# Side-chain changes in a minibinder against a SiaC family protein

The target was a SiaC family regulatory phosphoprotein domain-containing protein from Bacteroidota. Its binding site consisted mostly of loops and was rich in acidic residues. The starting binder had 67 residues.

Target sequence: MNPLIINSGEDTPTIYLDNRKGKMEFSGSSMPENASRYYRPVIEWLNQYVQNPKEETEFVFRMKLLNTSSSKIFYDIFKIINKLGENCKNKVRVLWYYSYYDDEIREQGHDYKGSVNVPFELVLIDTE

Starting binder sequence: RPRPPLPEEFARFQRRFPRRSRSNQREMVESMIRRYLRAYRKHPELFRPEEFEALRILFRIRAELFA

The two are predicted to dock like this:
């Protein structure tokens, strides 16, 4: 399988899924009109990755905004991440970045952390 | 405390908002209002007149969208 690289649009994030390095990153704002359709190739890619993953996989989220439909799709993404981590041979972790003043992104990260059993760290960006 | 980056975020909001569907516009304005109100609650001493003006604009937009 090949890496999946999706450049940001006006309403959609940058998505970098690299199966060769086990490095996955989502960054920016997510406000697609049809989140299920937009994220379908991402979900399909992740389900394929779970079948033959790297020993270590890291997911990084640097989100600015998730509309309601995107936030629901993100639960599906975290279900796949949790499934990946169910195999004890797979070392999986999540880094969820938030800014000091962005309580909504922080609280969303808390909600997603509660939905998985993999190491999940909320990382503060703006300490100054 | 570092100053919240609200002016940059509001400028981005103003550039992106007009081209969005009404459903996304409603979510954007509500999210931006919540962002401002939470920042004010945490550090009211860091708010300048431009932050209050931005918030007034956001409330006007919300009133129009939910009328």
């Amino acid at each position: 399988m090949n890496p999946l690289i999706i450049n940001s649009g006006e309403d959609t994030p940058t998505i970098y899924l690299d199966n060769r390095k086990g490095k996955m990153e989502f960054s920016g704002s997510s406000m697609p009109e049809n989140a299920s359709r937009y994220y379908r190739p991402v979900i399909e890619w992740l389900n394929q990755y779970v079948q033959n993953p790297k020993e270590e996989t890291e997911f990084v989220f640097r989100m600015k905004l998730l509309n309601t439909s995107s936030s629901k799709i993100f639960y599906d993404i975290f279900k796949i991440i949790n499934k990946l981590g169910e195999n004890c041979k797979n070392k999986v972790r999540v880094l969820w970045y938030y800014s000091y003043y962005d309580d909504e992104i922080r609280e969303q990260g808390h909600d997603y952390k509660g939905s998985v059993n993999v190491p999940f760290e909320l990382v503060l960006i703006d300490t100054e | 405390r570092p100053r919240p980056p609200l002016p940059e975020e509001f400028a981005r909001f103003q550039r992106r908002f007009p081209r969005r569907s009404r459903s996304n516009q409603r979510e954007m304005v509500e999210s931006m209002i919540r962002r401002y109100l939470r920042a004010y609650r945490k550090h009211p001493e860091l708010f300048r007149p431009e932050e209050f003006e931005a918030l007034r604009i956001l409330f006007r937009i919300r009133a129009e969208l939910f009328a």

The binder's first helix and the following loop initially lay near target Glu10 and Asp11, while its second helix ran past target Met31, Asn67 and Thr68 to the stretch from Tyr100 to Glu104. All structures and binding outcomes described here were computed, not measured. Each trial started from the best design so far, called the baseline. Residues below belong to the binder unless identified as the target's.

## 1. R20M, R35K and K42H

Together, R20M, R35K and K42H pushed predicted binding upward, and all three entered the baseline. Arg20 had formed salt bridges with target Glu10 and Asp11, and Lys42 with target Asp103, whereas neither replacement held a steady contact. Lys35 only grazed target Tyr101 and Asp102, lacking arginine's hydrogen bond to the Tyr101 backbone. These losses did not explain the improvement, and no single change could be credited.

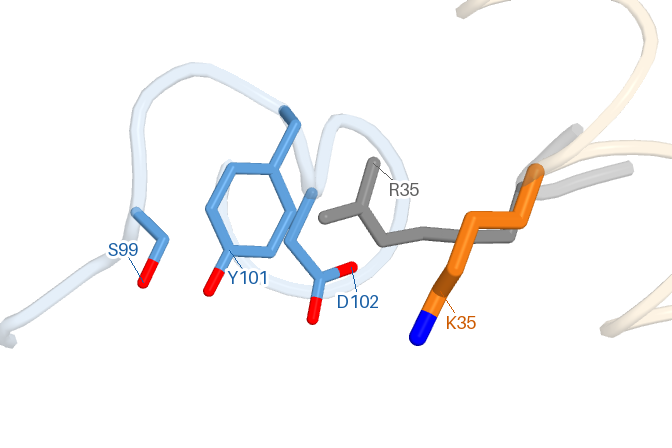
R35K beside target Ser99, Tyr101 and Asp102, with the old side chain in gray, the new one in orange and target residues in blue. These views use one predicted model apiece and draw its polar contacts as dashes; the discussion ignores those that don't recur across predictions.

## 2. R16Q

The R16Q variant underperformed the baseline in modelled binding. In the first helix, Arg16 had rested against target Glu10 and Asp11, hydrogen bonding to the backbone of the former and pairing with the charge of the latter. Gln16 kept none of this, probably because a shorter, neutral side chain suited this acidic loop poorly.

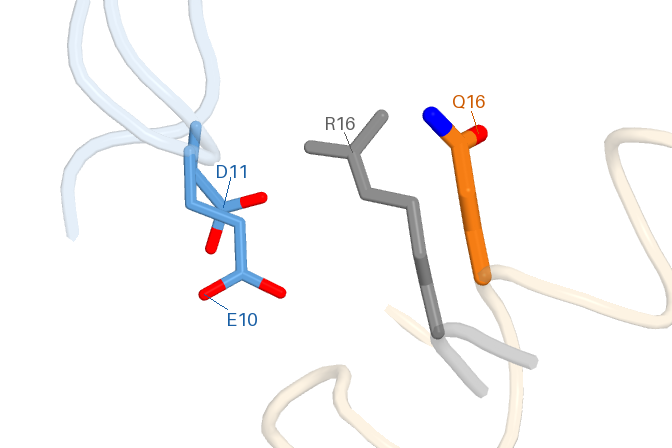
R16Q near target Glu10 and Asp11.

## 3. M28A and H43A

In the computational screen, M28A with H43A was predicted to weaken binding greatly. Met28, in the second helix, had nestled against target Met31 and Leu65, and the loop residue His43 against target Tyr100. The variant could not be placed reliably on the target. Alanine plausibly left too little surface for packing, although the two changes were not separated.

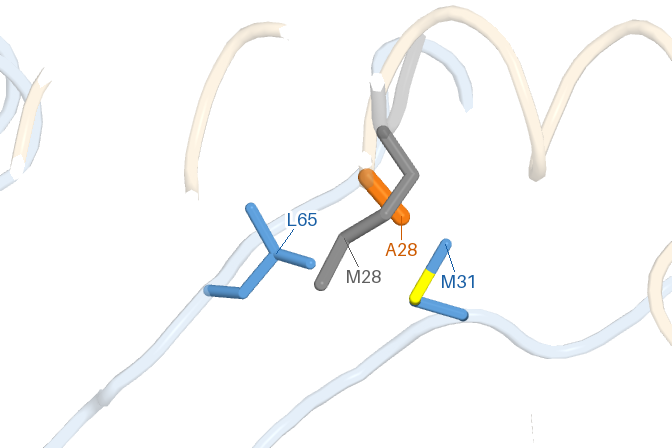
M28A beside target Met31 and Leu65.

## 4. Q14L

With Q14L, the binder was predicted to hold the target more tightly, and the change was carried forward. Neither residue at this first-helix position made a steady target contact. Elsewhere, Arg1 reached target Glu128, Pro2 and Arg3 engaged target Tyr100, and Pro4 left target Tyr101. The benefit was presumably indirect, perhaps arising from how leucine settled the helix within the binder.

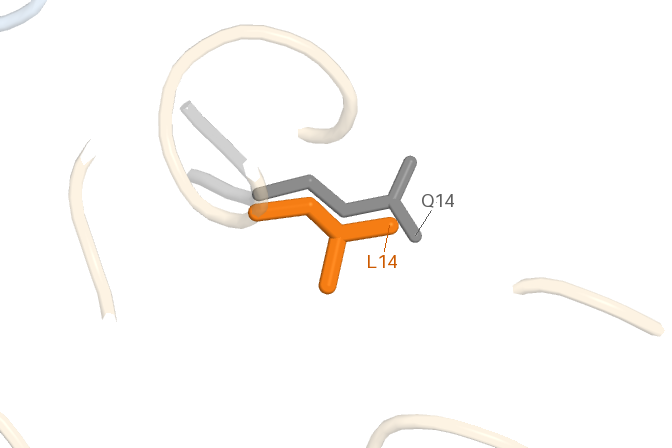
Q14L, with the old binder laid onto the new pose and no target residue close enough to draw.

## 5. L6V, M28A and R38K

Computed binding after L6V, M28A and R38K was weaker. In the N-terminal loop, Val6 lost leucine's contact with target Tyr101. Ala28 only brushed target Met31 and Leu65, where methionine had lain against target Met31 and Asn67. Lys38, in the second helix, preserved the salt bridge to target Asp103 and added a hydrogen bond to the target Tyr100 backbone. Reduced hydrophobic packing may have outweighed that gain.

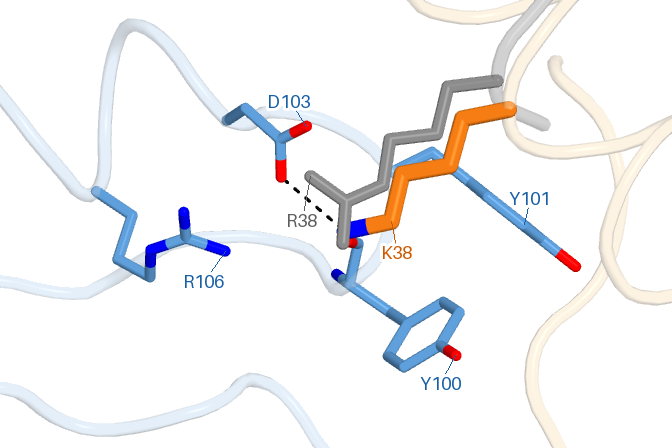
R38K among target Tyr100, Tyr101, Asp103 and Arg106.

## 6. R41A

Once R41A was introduced, the modelled interaction weakened sharply. Neither arginine nor alanine at this second-helix position touched the target consistently. However, Ala39 lost contact with target Tyr100, and Lys35 exchanged its salt bridge to target Glu104 for a hydrogen bond to the target Lys64 backbone. Arg41 may have helped position the helix, but the contacts left the size of the decline unexplained.

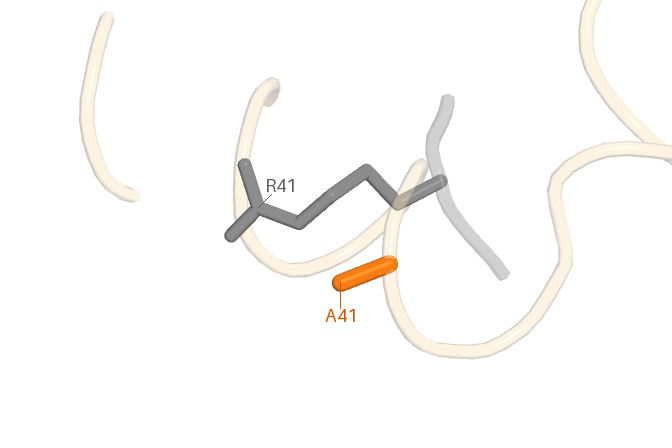
R41A, with no target residue near enough to be shown.

## 7. L6F, R16K and E27D

L6F, R16K and E27D pushed predicted binding steeply downward. Phe6 still lay against target Tyr101. Lys16 hydrogen bonded to the target Glu10 backbone but lost arginine's salt bridge to target Asp11. In the second helix, Asp27 retained the hydrogen bonds to target Thr68 without glutamate's packing against it. Because every charge was conserved, side-chain reach and shape probably mattered.

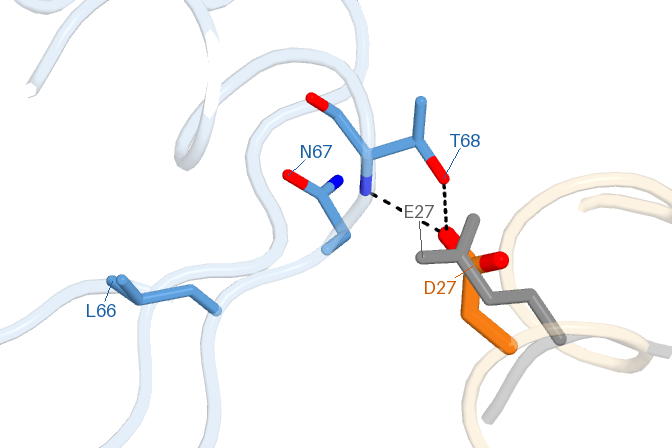
E27D next to target Leu66, Asn67 and Thr68.

## 8. L6V and R38K

The variant carrying L6V and R38K fell far short of the baseline in predicted binding. Leu6 and Arg38 had both touched target Tyr101, with Arg38 also pairing with target Asp103. No dependable arrangement of the new complex emerged. The same changes had done less harm alongside M28A in trial 5, a difference the contacts did not explain.

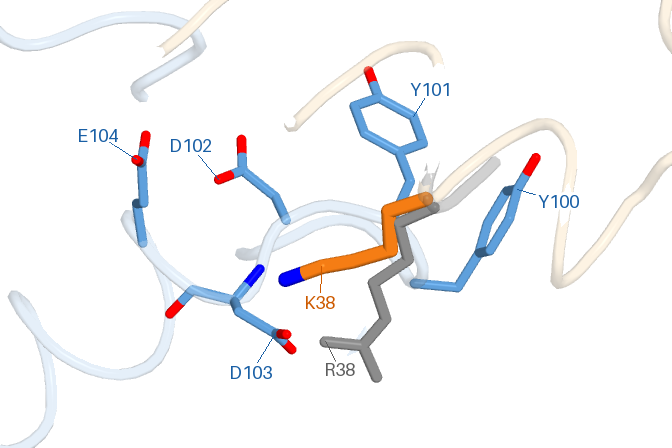
R38K laid onto the earlier design's pose, with target Tyr100, Tyr101, Asp102, Asp103 and Glu104.

## 9. R1K, R34Y and K35E

R1K, R34Y and K35E were predicted to weaken binding severely. Arg1 had touched target Glu128. In the second helix, Arg34 had formed a salt bridge with target Glu104, and Lys35 with target Asp102 and Glu104. The variant's position was uncertain, but removing one positive charge and reversing another opposite this acidic patch probably replaced attraction with repulsion.

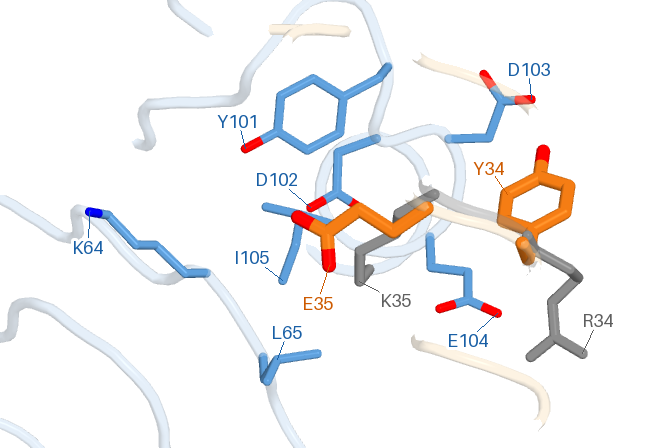
K35E and R34Y laid onto the earlier design's pose, near target Leu65, Tyr101, Asp102 and Glu104.

## 10. L6V

With L6V alone, the binder appeared in the model to bind less tightly. As in trial 5, valine failed to maintain leucine's packing against target Tyr101. Glu9 also lost its packing against target Lys64, and Lys35 its salt bridge to target Glu104. Valine is hydrophobic but shorter than leucine, and probably could not reach the aromatic ring.

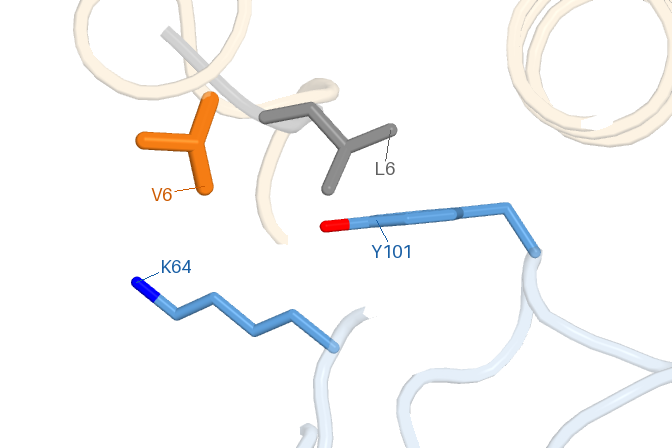
L6V near target Lys64 and Tyr101.

## 11. R3A, P5K and A39E

Predicted binding after R3A, P5K and A39E was much weaker. In the N-terminal loop, Arg3 had engaged target Tyr100 and Glu128, and Pro5 target Tyr101. Ala39, in the second helix, had fitted against both tyrosines. The new complex was too uncertain for contacts to be assigned. A larger, charged residue against those rings and a loosened loop were both possible causes.

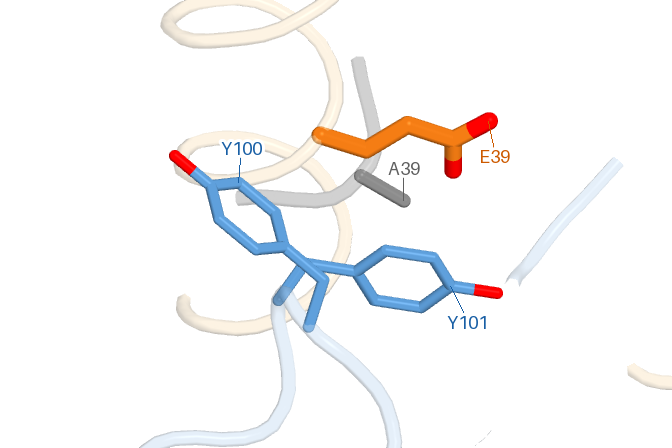
A39E beside target Tyr100 and Tyr101.

## 12. P5D and R34K

Once P5D and R34K were introduced, the computed interaction weakened. Asp5 replaced proline's packing against target Tyr101 with a hydrogen bond and gained a salt bridge to target Lys64. Lys34 kept the salt bridge to target Glu104. However, the binder's first three residues lost contacts with target Tyr100 and Glu128, suggesting that the new polar interactions did not offset a less secure N-terminus.

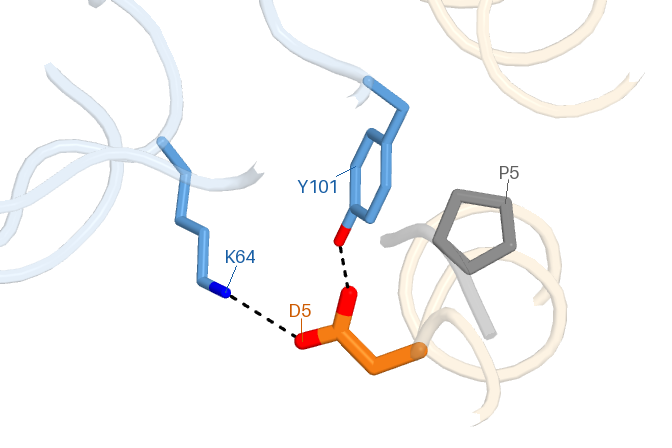
P5D with target Lys64 and Tyr101.

## 13. R1E, S31A and K35S

R1E, S31A and K35S drove expected binding far downward. The changes put a negative charge where Arg1 had met target Glu128, removed the Ser31 hydroxyl that had bonded to target Glu104, and eliminated the Lys35 charge that had paired with target Asp102 and Glu104. No reliable binding geometry was found, plausibly because the binder complemented these acidic residues less well.

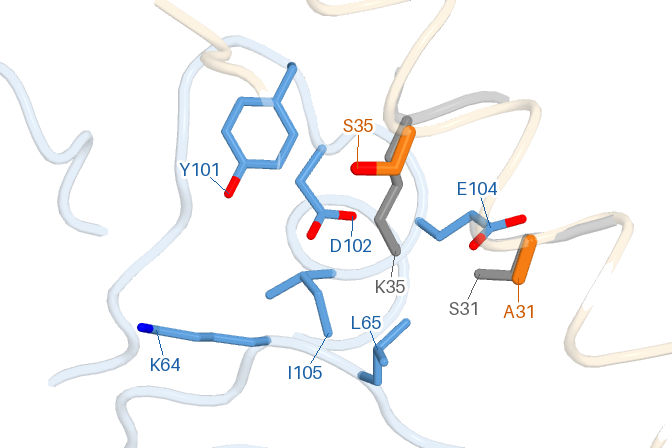
K35S and S31A laid onto the earlier design's pose, near target Leu65, Tyr101, Asp102 and Glu104.

## 14. R34K

The R34K variant underperformed the baseline in modelled binding by a wide margin. Lysine retained the salt bridge to target Glu104, so the local contact did not account for the result. Farther away, Pro2 and Arg3 lost contacts with target Tyr100 and Glu9 its packing against target Lys64, while Pro4 met target Tyr101. The milder decline in trial 12 suggested that P5D had partly compensated for R34K.

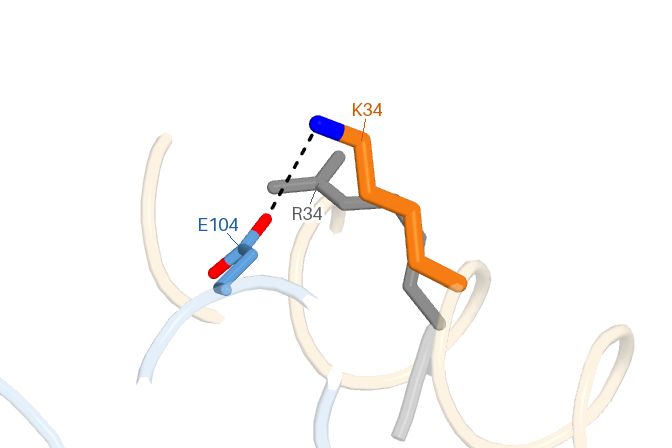
R34K opposite target Glu104.

## 15. L6A, R15Y and N24D

In the screen, L6A, R15Y and N24D were predicted to weaken binding substantially. Leu6 had touched target Tyr101, and Arg15, in the first helix, had paired with target Glu10. Asn24, in the second, had hydrogen bonded to target Glu33, Asn67 and the Met31 backbone. The variant lacked a trustworthy placement. Aspartate lacks asparagine's donor group and may have repelled target Glu33, although either accompanying change could also have contributed.

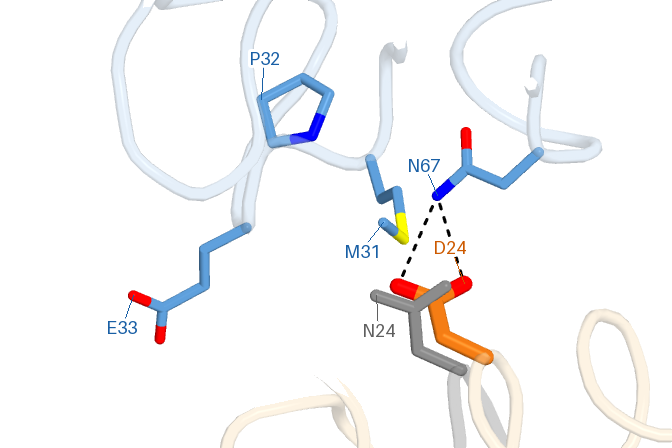
N24D among target Met31, Pro32, Glu33 and Asn67.

## 16. R3H and S21G

With R3H and S21G, the binder was predicted to bind far less tightly. His3 leaned against target Tyr100 and Tyr101, but the hydrogen bonds from position 3 to target Tyr100 and Glu128 disappeared. Between the helices, Gly21 only skimmed target Glu33, which serine had held through both backbone and side chain. The binder shifted on the target, possibly because both loop anchors had loosened.

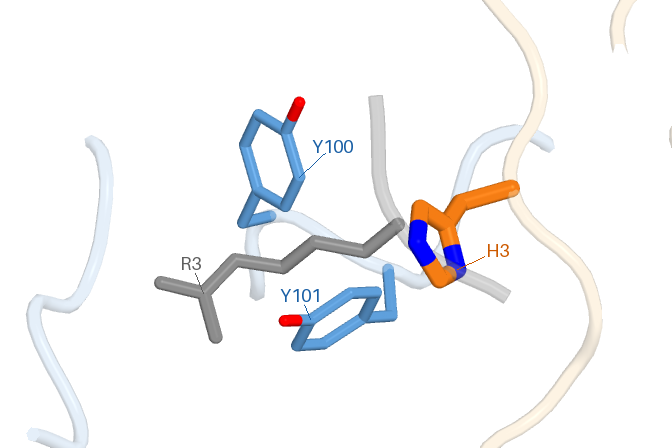
R3H near target Tyr100 and Tyr101, with the old binder laid onto the new pose.

## 17. F10I

Computed binding after F10I was much weaker. Neither side chain at this first-helix position made a lasting target contact, yet packing was lost between Arg1 and target Glu128, Leu6 and target Tyr101, and Glu9 and target Lys64. The phenylalanine ring may have supported the binder's own structure in a way that the smaller, β-branched isoleucine could not.

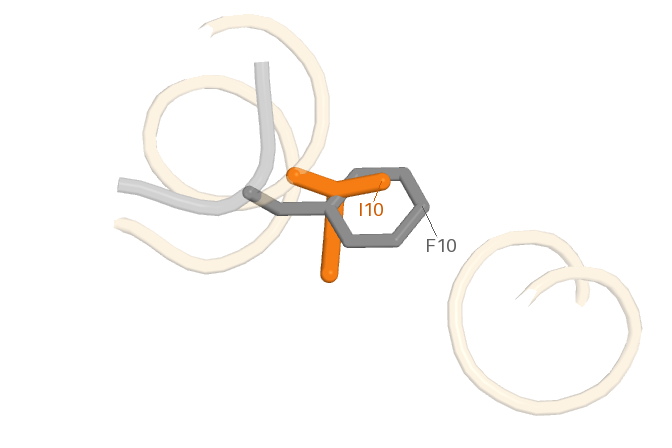
F10I, with the old binder laid onto the new pose and no target residue within drawing distance.

## 18. F13L and R34K

Once F13L and R34K were introduced, the predicted interaction strengthened greatly, and both changes were kept. In the first helix, Leu13 settled against target Asp11, whereas Phe13 had made no steady contact. Lys34 still paired with target Glu104. Glu9, Asn24 and Ser31 gained contacts with target Ser29, Met31 and Leu65, respectively, although other contacts lapsed, including that of Leu6 with target Tyr101. Since R34K alone had fared badly, the gain pointed to F13L, perhaps because the smaller residue let the helices seat more closely. F13L was not tested with Arg34.

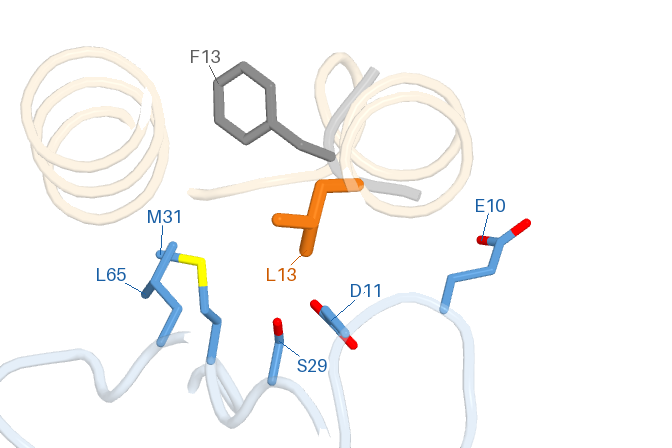
F13L with target Glu10, Asp11, Ser29, Met31 and Leu65.

## The resulting design and the target's preferences

The best design came from trial 18 and carried F13L, Q14L, R20M, R34K, R35K and K42H. Its predicted binding far exceeded that of the starting design, and its interface was modelled with confidence.

Final binder sequence: RPRPPLPEEFARLLRRFPRMSRSNQREMVESMIKKYLRAYRHHPELFRPEEFEALRILFRIRAELFA

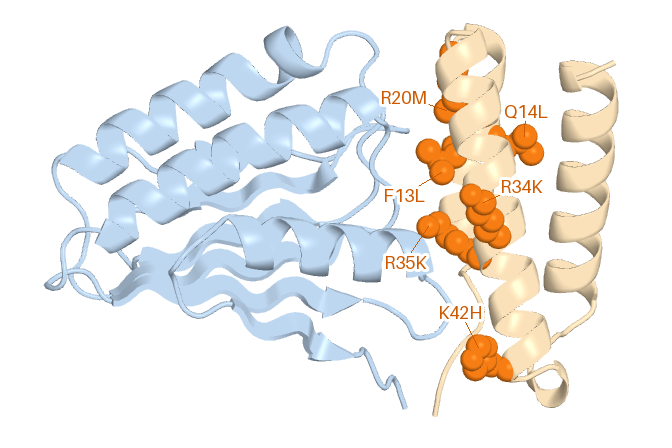
The whole final complex, with the target in pale blue, the binder in pale orange and side chains that differ from the start as orange spheres.

The predictions favored positive side chains opposite two acidic patches: Arg15 and Arg16 at target Glu10 and Asp11, and Lys34, Lys35 and Arg38 at target Asp102 to Glu104. Between these patches, they favored hydrogen bonding groups, with Ser21 and Asn24 at target Glu33, Glu27 at target Thr68, and Ser31 at target Glu104. Hydrophobic Met28 and Met32 covered target Met31 and Leu65, while Pro2, Pro5 and the small Ala39 fitted against target Tyr100 and Tyr101. Leucine was preferred at positions 13 and 14, as were Phe10 and Arg41, although of these only Leu13 steadily touched the target.

The predictions disfavored glutamine at position 16 and valine at position 6. They also disfavored variants with acidic residues at positions 1, 24, 35 or 39, or truncated side chains at 21, 28 or 31, although that evidence came only from combined changes. Conserving charge was no guarantee of a good prediction, since lysine at position 34 kept its salt bridge throughout but was favored only alongside Leu13.